A histidine on an exposed strand of the bacterial DUF7710 domain-containing protein lies at the heart of the site considered here. Toward one side are a second histidine and a cluster of phenylalanines, and toward the other are loop glutamates and an arginine.

Target sequence: MNQTDAVWVFHGADARFASAVFRERSQAIAWIERHALSGVLTVYPLDISVYDWALANGHFKPKSQAQSEARFIGAFSSAAQAHLHFENGRAE

The starting design is an 89-residue minibinder that meets this surface with three strands and their neighboring loops.

Starting binder sequence: GVVFEFETSEEVLKFLERLREEVEKISPEAAEAVEAFIKKFEKAVEEGDLEADFTIEIYLRKLEDGSYRVTVYIRSNNYYMRLKFVLPQ

Modelled complex:
């Protein structure tokens, strides 16, 4: 994935919502380390949904009609997105 | 870390029950944490209407006292859970 067309999004452990977005991975890591945060730092492509990205790149294929409906699309995430897990500010 | 992939929540539950059984041989206290996690996962499955592919990532970190912290991440296309427990040396 082209790094200039993506951002790094942090989702705290046990949090319902993301808490930070960074253009640069190194700045995201520094912030996570500084506050000893636990969570997942994930790459999100710009101007394309994770659902559409996963379809286009062969990371997902709907197996039922429900997986093509609004509720599923709006909640979609993929383990194929590049990501880093952190525990107490340290990458796993 | 070790990565496992499953197509259904049923397969994930079978894996988690096997994990609970193996952990119980080492630490009944840690096995209780795994069991609580299984119940939480079952509840999340019942409350969600959609099945999706699942990924389980497992990490071990050796602590200063020689014990191991085990962290288990479960992801699906619309779901995320995290379990942590400690196994004695």
């Amino acid at each position: 994935m082209n790094q200039t067309d993506a951002v790094w999004v942090f989702h705290g452990a046990d949090a319902r919502f993301a808490s930070a977005v960074f253009r640069e991975r190194s700045q995201a890591i520094a912030w996570i380390e500084r506050h000893a945060l636990s969570g997942v730092l994930t790459v999100y492509p710009l101007d394309i949904s994770v659902y559409d990205w996963a379809l286009a790149n062969g990371h997902f294929k709907p197996k039922s009609q429900a997986q093509s409906e609004a509720r599923f699309i709006g909640a979609f995430s993929s383990a194929a997105q590049a990501h880093l897990h952190f525990e107490n500010g340290r990458a796993e | 870390g070790v990565v496992f992939e499953f197509e259904t929540s049923e397969e994930v539950l079978k894996f988690l029950e096997r994990l609970r059984e193996e952990v119980e041989k080492i630490s009944p206290e840690a096995a209780e944490a795994v069991e609580a996690f299984i119940k939480k996962f079952e509840k999340a499955v019942e409350e969600g209407d959609l099945e999706a592919d699942f990924t389980i990532e497992i990490y071990l970190r050796k602590l200063e006292d020689g014990s191991y912290r085990v962290t288990v991440y479960i992801r699906s296309n619309n779901y995320y859970m995290r379990l942590k427990f400690v196994l004695p040396q």

All structures and binding outcomes here are computational estimates, and none has been measured. Each design is made from, and compared with, the best sequence so far, called the template. Mutations always refer to the binder.

## Design 1: D53->L

The loop mutation D53->L is predicted to diminish binding. In the template, the aspartate forms a salt bridge with target K63. Leucine is similar in size but uncharged, so losing that pairing is a likely cause, although the variant cannot be placed reliably on the target. D53 stays.

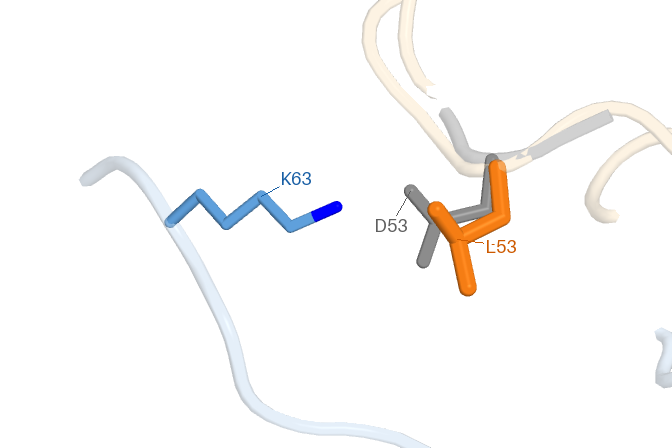
D53->L laid onto the template's pose near target K63, with the old side chain gray, the new one orange and target residues blue. Each close-up shows one of several predicted models, with close polar atoms joined by dashes; the text follows the consensus of the predictions, so the two can differ.

## Design 2: Y73->R

With Y73->R, on the third strand, predicted affinity is far lower. The tyrosine rests against target H85 and hydrogen-bonds to target E87. Arginine might seem a good partner for that glutamate, yet no dependable binding pose emerges. A flexible, charged chain probably replaces the ring's nonpolar surface poorly, and the template is unchanged.

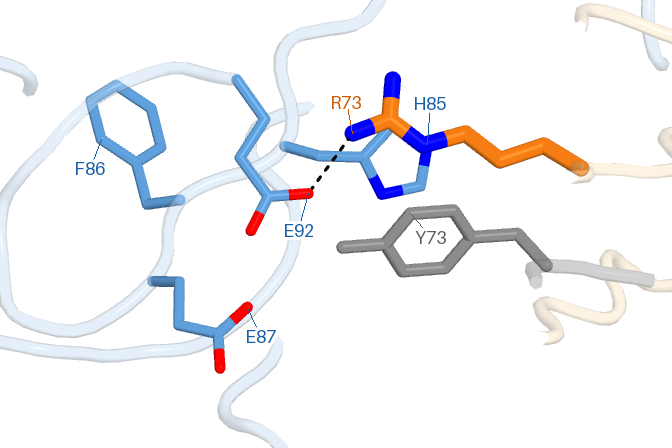
Y73->R beside target H85, F86, E87 and E92.

## Design 3: E51->V and Y73->Q

The pair E51->V and Y73->Q is strongly disfavored by the calculation and is dropped. Binder E51, in a loop, hydrogen-bonds through its backbone to target Q67, which valine could in principle also do. Glutamine removes the ring lying on target H85. That makes position 73 the likelier culprit, but the pose is uncertain and the effects cannot be separated.

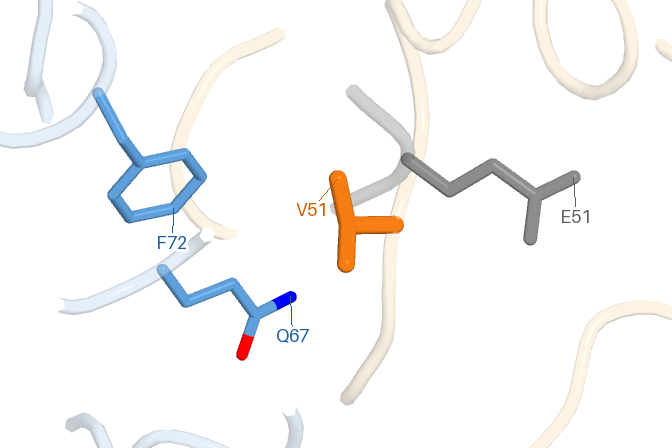
E51->V with target Q67 and F72.

## Design 4: T71->S

T71->S, on the third strand, is predicted to boost binding. Threonine only grazes target E87 and E92, whereas serine hydrogen-bonds to E92. Binder Y73 also gains packing and a hydrogen bond with that glutamate, and binder K84 settles against target E87. Removing a methyl group may let these side chains fit together more closely. This design becomes the template.

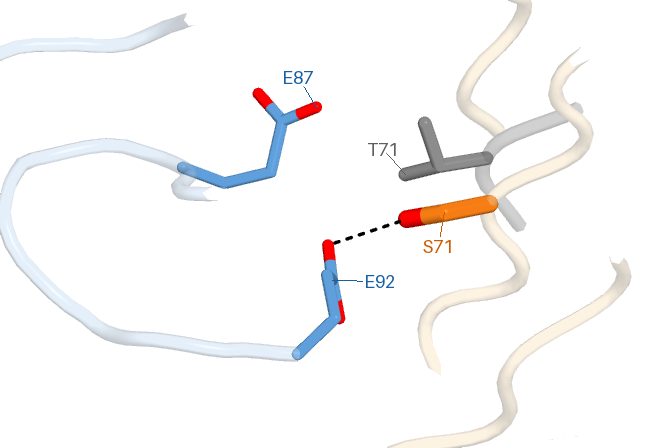
T71->S near target E87 and E92.

## Design 5: R75->M and Y80->L

The modelled interface improves with R75->M and Y80->L, and both are carried forward. On the third strand, the template's arginine only skims target S77, S78, A79 and H83, while methionine packs against A79 and H83. On the fourth, leucine trades the tyrosine's faint contact with target A13 and H85 for equally faint contact with V40 and H85. Nonpolar packing at position 75 is a plausible explanation, though neither mutation is tested alone.

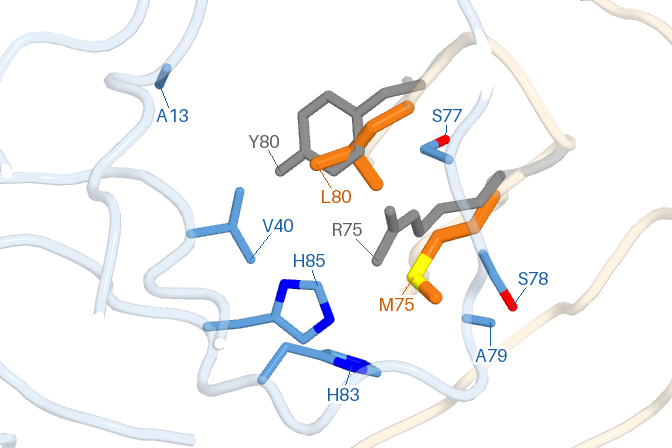
R75->M and Y80->L among target A13, V40, A79, H83 and H85.

## Design 6: A52->G

A52->G outperforms the template in silico and is kept. The loop alanine leans on target F72, but glycine only brushes target Q67 and F72, and binder S76 loses its backbone hydrogen bond to target S77. These contacts do not explain the gain, though glycine's greater backbone freedom might relax the loop.

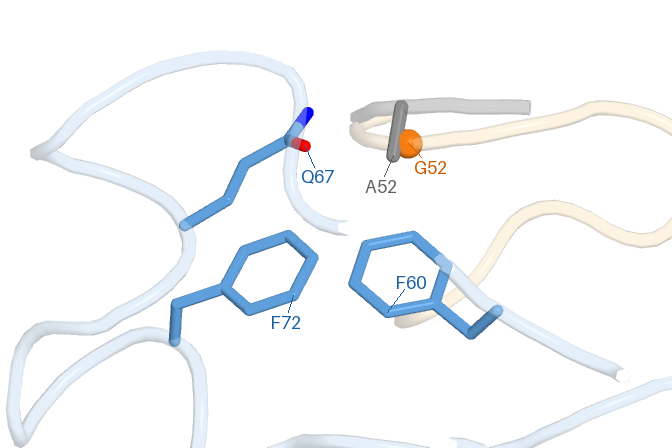
A52->G near target F60, Q67 and F72.

## Design 7: E57->M and S76->N

Combining E57->M with S76->N gives much lower predicted affinity, so neither is retained. Binder E57, on the second strand, hydrogen-bonds to target H83 and H85, while binder S76 hardly reaches target S77 from its loop. The variant has no trustworthy pose. Methionine lacks the carboxylate that engages the histidines, which suggests a cause without clearing the loop mutation.

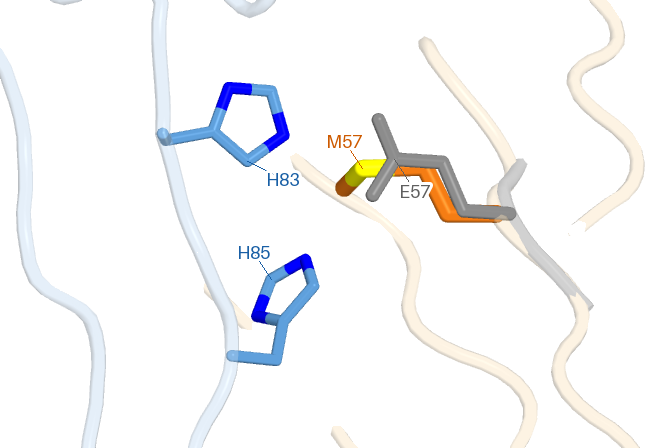
E57->M laid onto the template's pose beside target H83 and H85.

## Design 8: E51->P and M75->Q

Under E51->P and M75->Q, the modelled interface deteriorates sharply. Proline preserves the glutamate's packing against target F72 but gives up its salt bridge with target R71. Glutamine still meets target A79 but no longer H83, and binder N77 loses contact with target F60. Lost charge pairing and poorer packing could each contribute. The template stands.

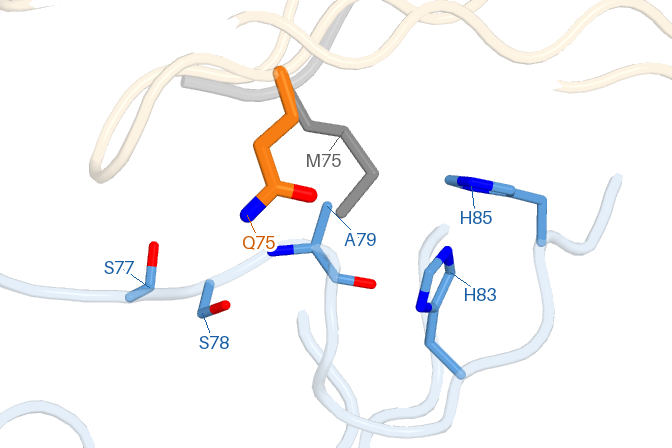
M75->Q with target S77, S78, A79, H83 and H85.

## Design 9: L80->F

L80->F underperforms in silico. In the current template the leucine lies against target H85, and phenylalanine does the same, so the contacts offer no clear reason. An aromatic ring may simply fit this fourth-strand position less well than a smaller, branched side chain. Leucine remains.

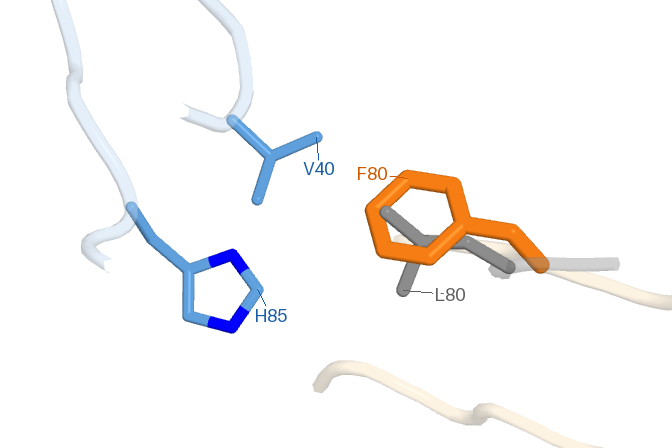
L80->F next to target V40 and H85.

## Design 10: R82->V

The fourth-strand mutation R82->V is predicted to diminish binding greatly and is set aside. Arginine makes only glancing contact with target A13, D14 and E87, and valine makes none that persists. Elsewhere, binder R61 leaves target R90, while binder N77 gains packing with target F72 but loses a hydrogen bond to the backbone of target S77. A positive charge near acidic residues may matter more than its light contacts suggest.

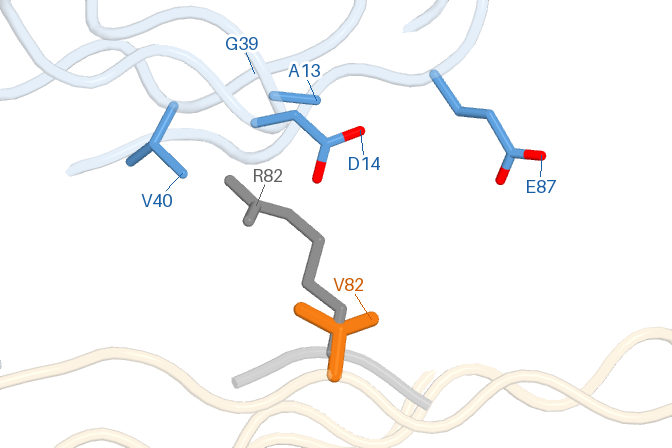
R82->V among target A13, D14, G39, V40 and E87.

## Design 11: E57->S

The calculation heavily disfavors E57->S, and the glutamate stays. No convincing pose is found for the variant. Serine can form hydrogen bonds, but it is uncharged and probably too short to span target H83 and H85 as glutamate does. Because this mutation comes alone, it shows that the prediction depends on position 57 itself.

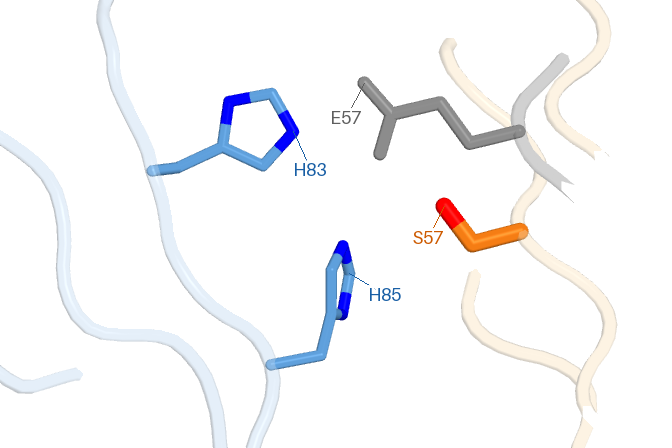
E57->S facing target H83 and H85.

## Design 12: N77->H

Predicted affinity is lower with the loop mutation N77->H. Histidine keeps the asparagine's packing against target F60 and F76 and adds F72, but loses the side-chain hydrogen bond to the backbone of target S77. Binder E51 also exchanges its contacts with target R71 and F72 for a hydrogen bond to target Q67, and binder R69 loses a salt bridge with target E92. The extra aromatic contact apparently cannot repay these losses, so N77 is retained.

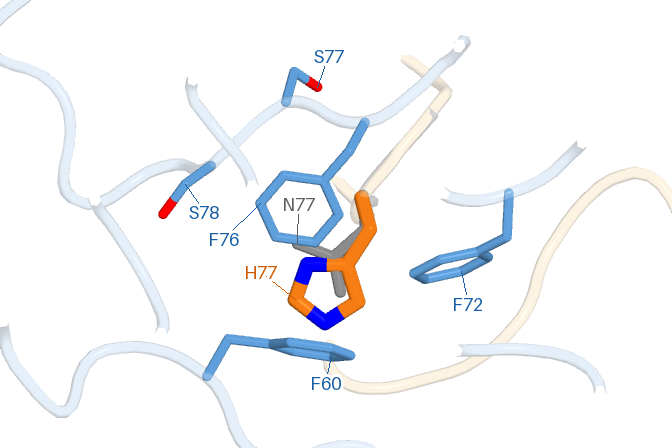
N77->H with target F60, F72, F76, S77 and S78.

## Design 13: E57->L and R69->F

Together, E57->L and R69->F underperform by a wide margin in silico and are discarded. They remove the groups that hydrogen-bond to target H83 and H85 and, from the third strand, form a salt bridge with target E92. The new arrangement cannot be modelled with confidence, but nonpolar side chains are presumably poor substitutes in these polar pairings.

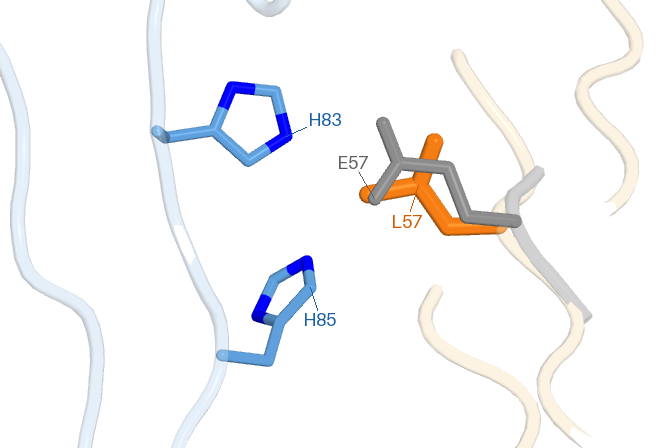
E57->L laid onto the template's pose near target H83 and H85.

## Design 14: A44->L

A44->L is favored by the calculation and joins the template. The position lies in the binder's second helix, where neither alanine nor leucine makes lasting contact with the target. The interface contacts therefore give no explanation, and better packing within the binder is only a possibility.

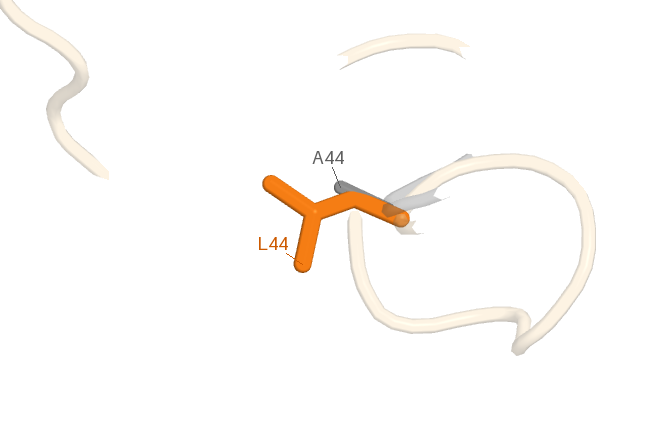
A44->L, with no target residue close enough to be drawn.

## Design 15: Y59->Q

Y59->Q, on the second strand, leaves predicted affinity far lower. The tyrosine lies against target H85 and E92, and the glutamine variant finds no reliable placement. As at binder position 73, a flexible polar side chain seems unable to supply the packing surface that a ring offers. Y59 is kept.

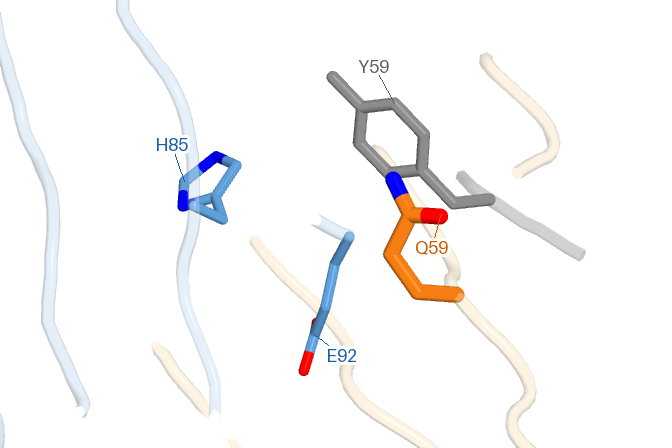
Y59->Q beside target H85 and E92.

## Design 16: Y73->P

The modelled interface deteriorates with Y73->P, which is not adopted. Proline still touches target H85 but loses the tyrosine's packing and hydrogen bond with target E92. Binder M75, L80 and K84 also lose contacts with target H83, H85 and E92, respectively. Although proline generally suits strands poorly, it costs less than arginine does on the earlier template, perhaps because some nonpolar contact with the histidine survives.

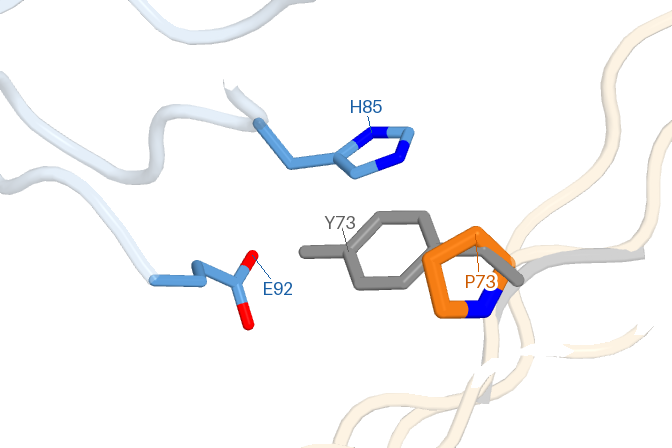
Y73->P with target H85 and E92.

## Design 17: R61->Q and R69->V

R61->Q with R69->V is predicted to diminish binding severely, and both arginines stay. In the template, R61 on the second strand rests against target R90 despite their like charges, and R69 now pairs with target E87. Neither replacement holds a target contact. Binder L80 and R82 lose packing with target H85 and A13, respectively. New contacts, from binder N77 to target F72 and binder R82 to target E87, evidently fail to compensate.

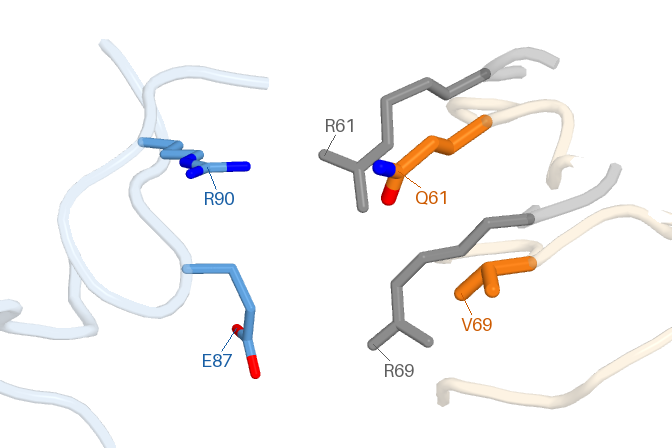
R61->Q and R69->V near target E87 and R90.

## Design 18: M75->L and Y79->G

Predicted affinity is higher with M75->L and Y79->G, and both enter the template. Leucine covers target A79 and H83 as methionine does. In the binder's loop, glycine lightly touches target S77, where tyrosine has no stable partner. Binder E51 and L80 lose packing with target F72 and H85, respectively, and binder N77 loses a backbone hydrogen bond to target S77. The contacts leave the gain unexplained; a less flexible side chain at 75 or an easier turn at 79 could contribute.

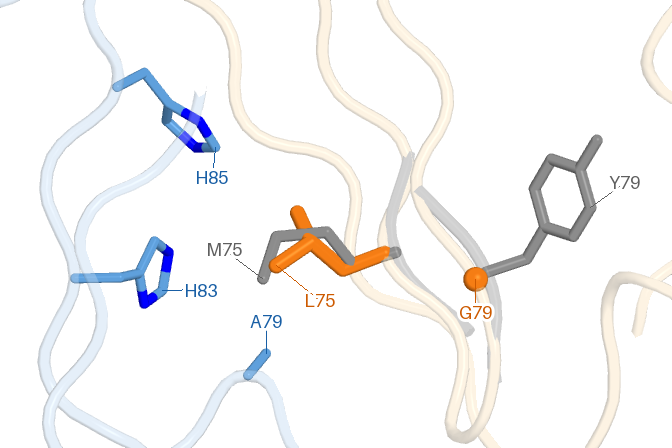
M75->L and Y79->G with target A79, H83 and H85.

## Design 19: R61->G

R61->G leaves predicted binding essentially unchanged, so the template keeps its arginine. Glycine gives up the packing against target R90 but also removes the like-charge repulsion, and these effects may cancel. Binder K84 gains a salt bridge with target E87, while binder L80 loses contact with target V40. This tolerance points toward R69->V as the costlier mutation in design 17, without proving it.

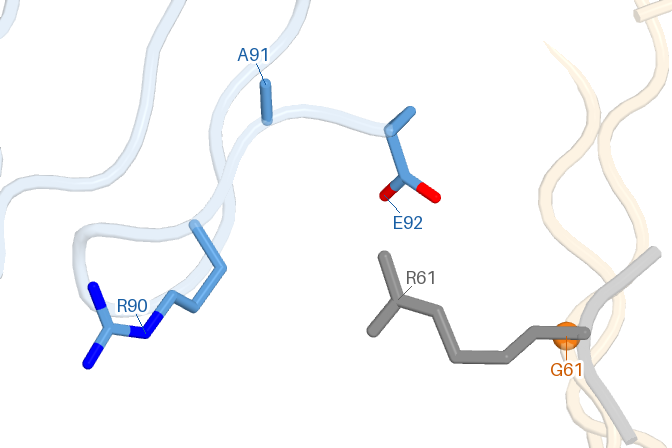
R61->G beside target R90, A91 and E92.

## What the target wants

The best sequence overall is design 18, which carries A44->L, A52->G, T71->S, R75->L, Y79->G and Y80->L relative to the start. It far outperforms the starting design in silico, and its interface is predicted with confidence.

Final binder sequence: GVVFEFETSEEVLKFLERLREEVEKISPEAAEAVEAFIKKFEKLVEEGDLEGDFTIEIYLRKLEDGSYRVSVYILSNNGLMRLKFVLPQ

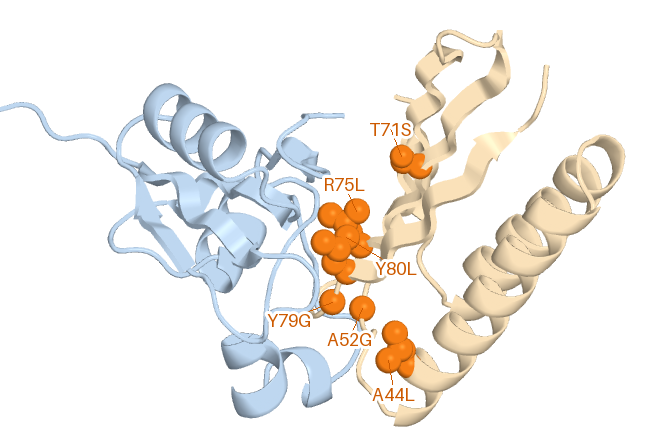
The final complex, with the target pale blue, the binder pale orange and side chains that differ from the start as orange spheres.

At the center of the site, the predictions favor a glutamate at binder position 57 that hydrogen-bonds to target H83 and H85, surrounded by side chains that pack well. Binder Y59 and Y73 lie against target H85 and E92, and the hydroxyls of binder S71 and Y73 bond to that same target glutamate. The better designs also carry an aliphatic residue at binder position 75, over target A79 and H83, and leucine at 80, near target V40.

Around the edges, the calculation prefers binder D53 opposite target K63, and binder N77 tucked against the target's phenylalanines while bonding to the backbone of target S77. It favors positive charge near the target's acidic loops, most clearly at binder R82 and possibly at R69, whereas binder R61 appears dispensable. Binder G52 and L44 help for reasons the contacts do not reveal.

The predictions argue against shortening binder E57 or making it nonpolar, replacing the central tyrosines with flexible polar residues or proline, swapping binder D53 or R82 for hydrophobic side chains, and placing rings at binder positions 77 or 80.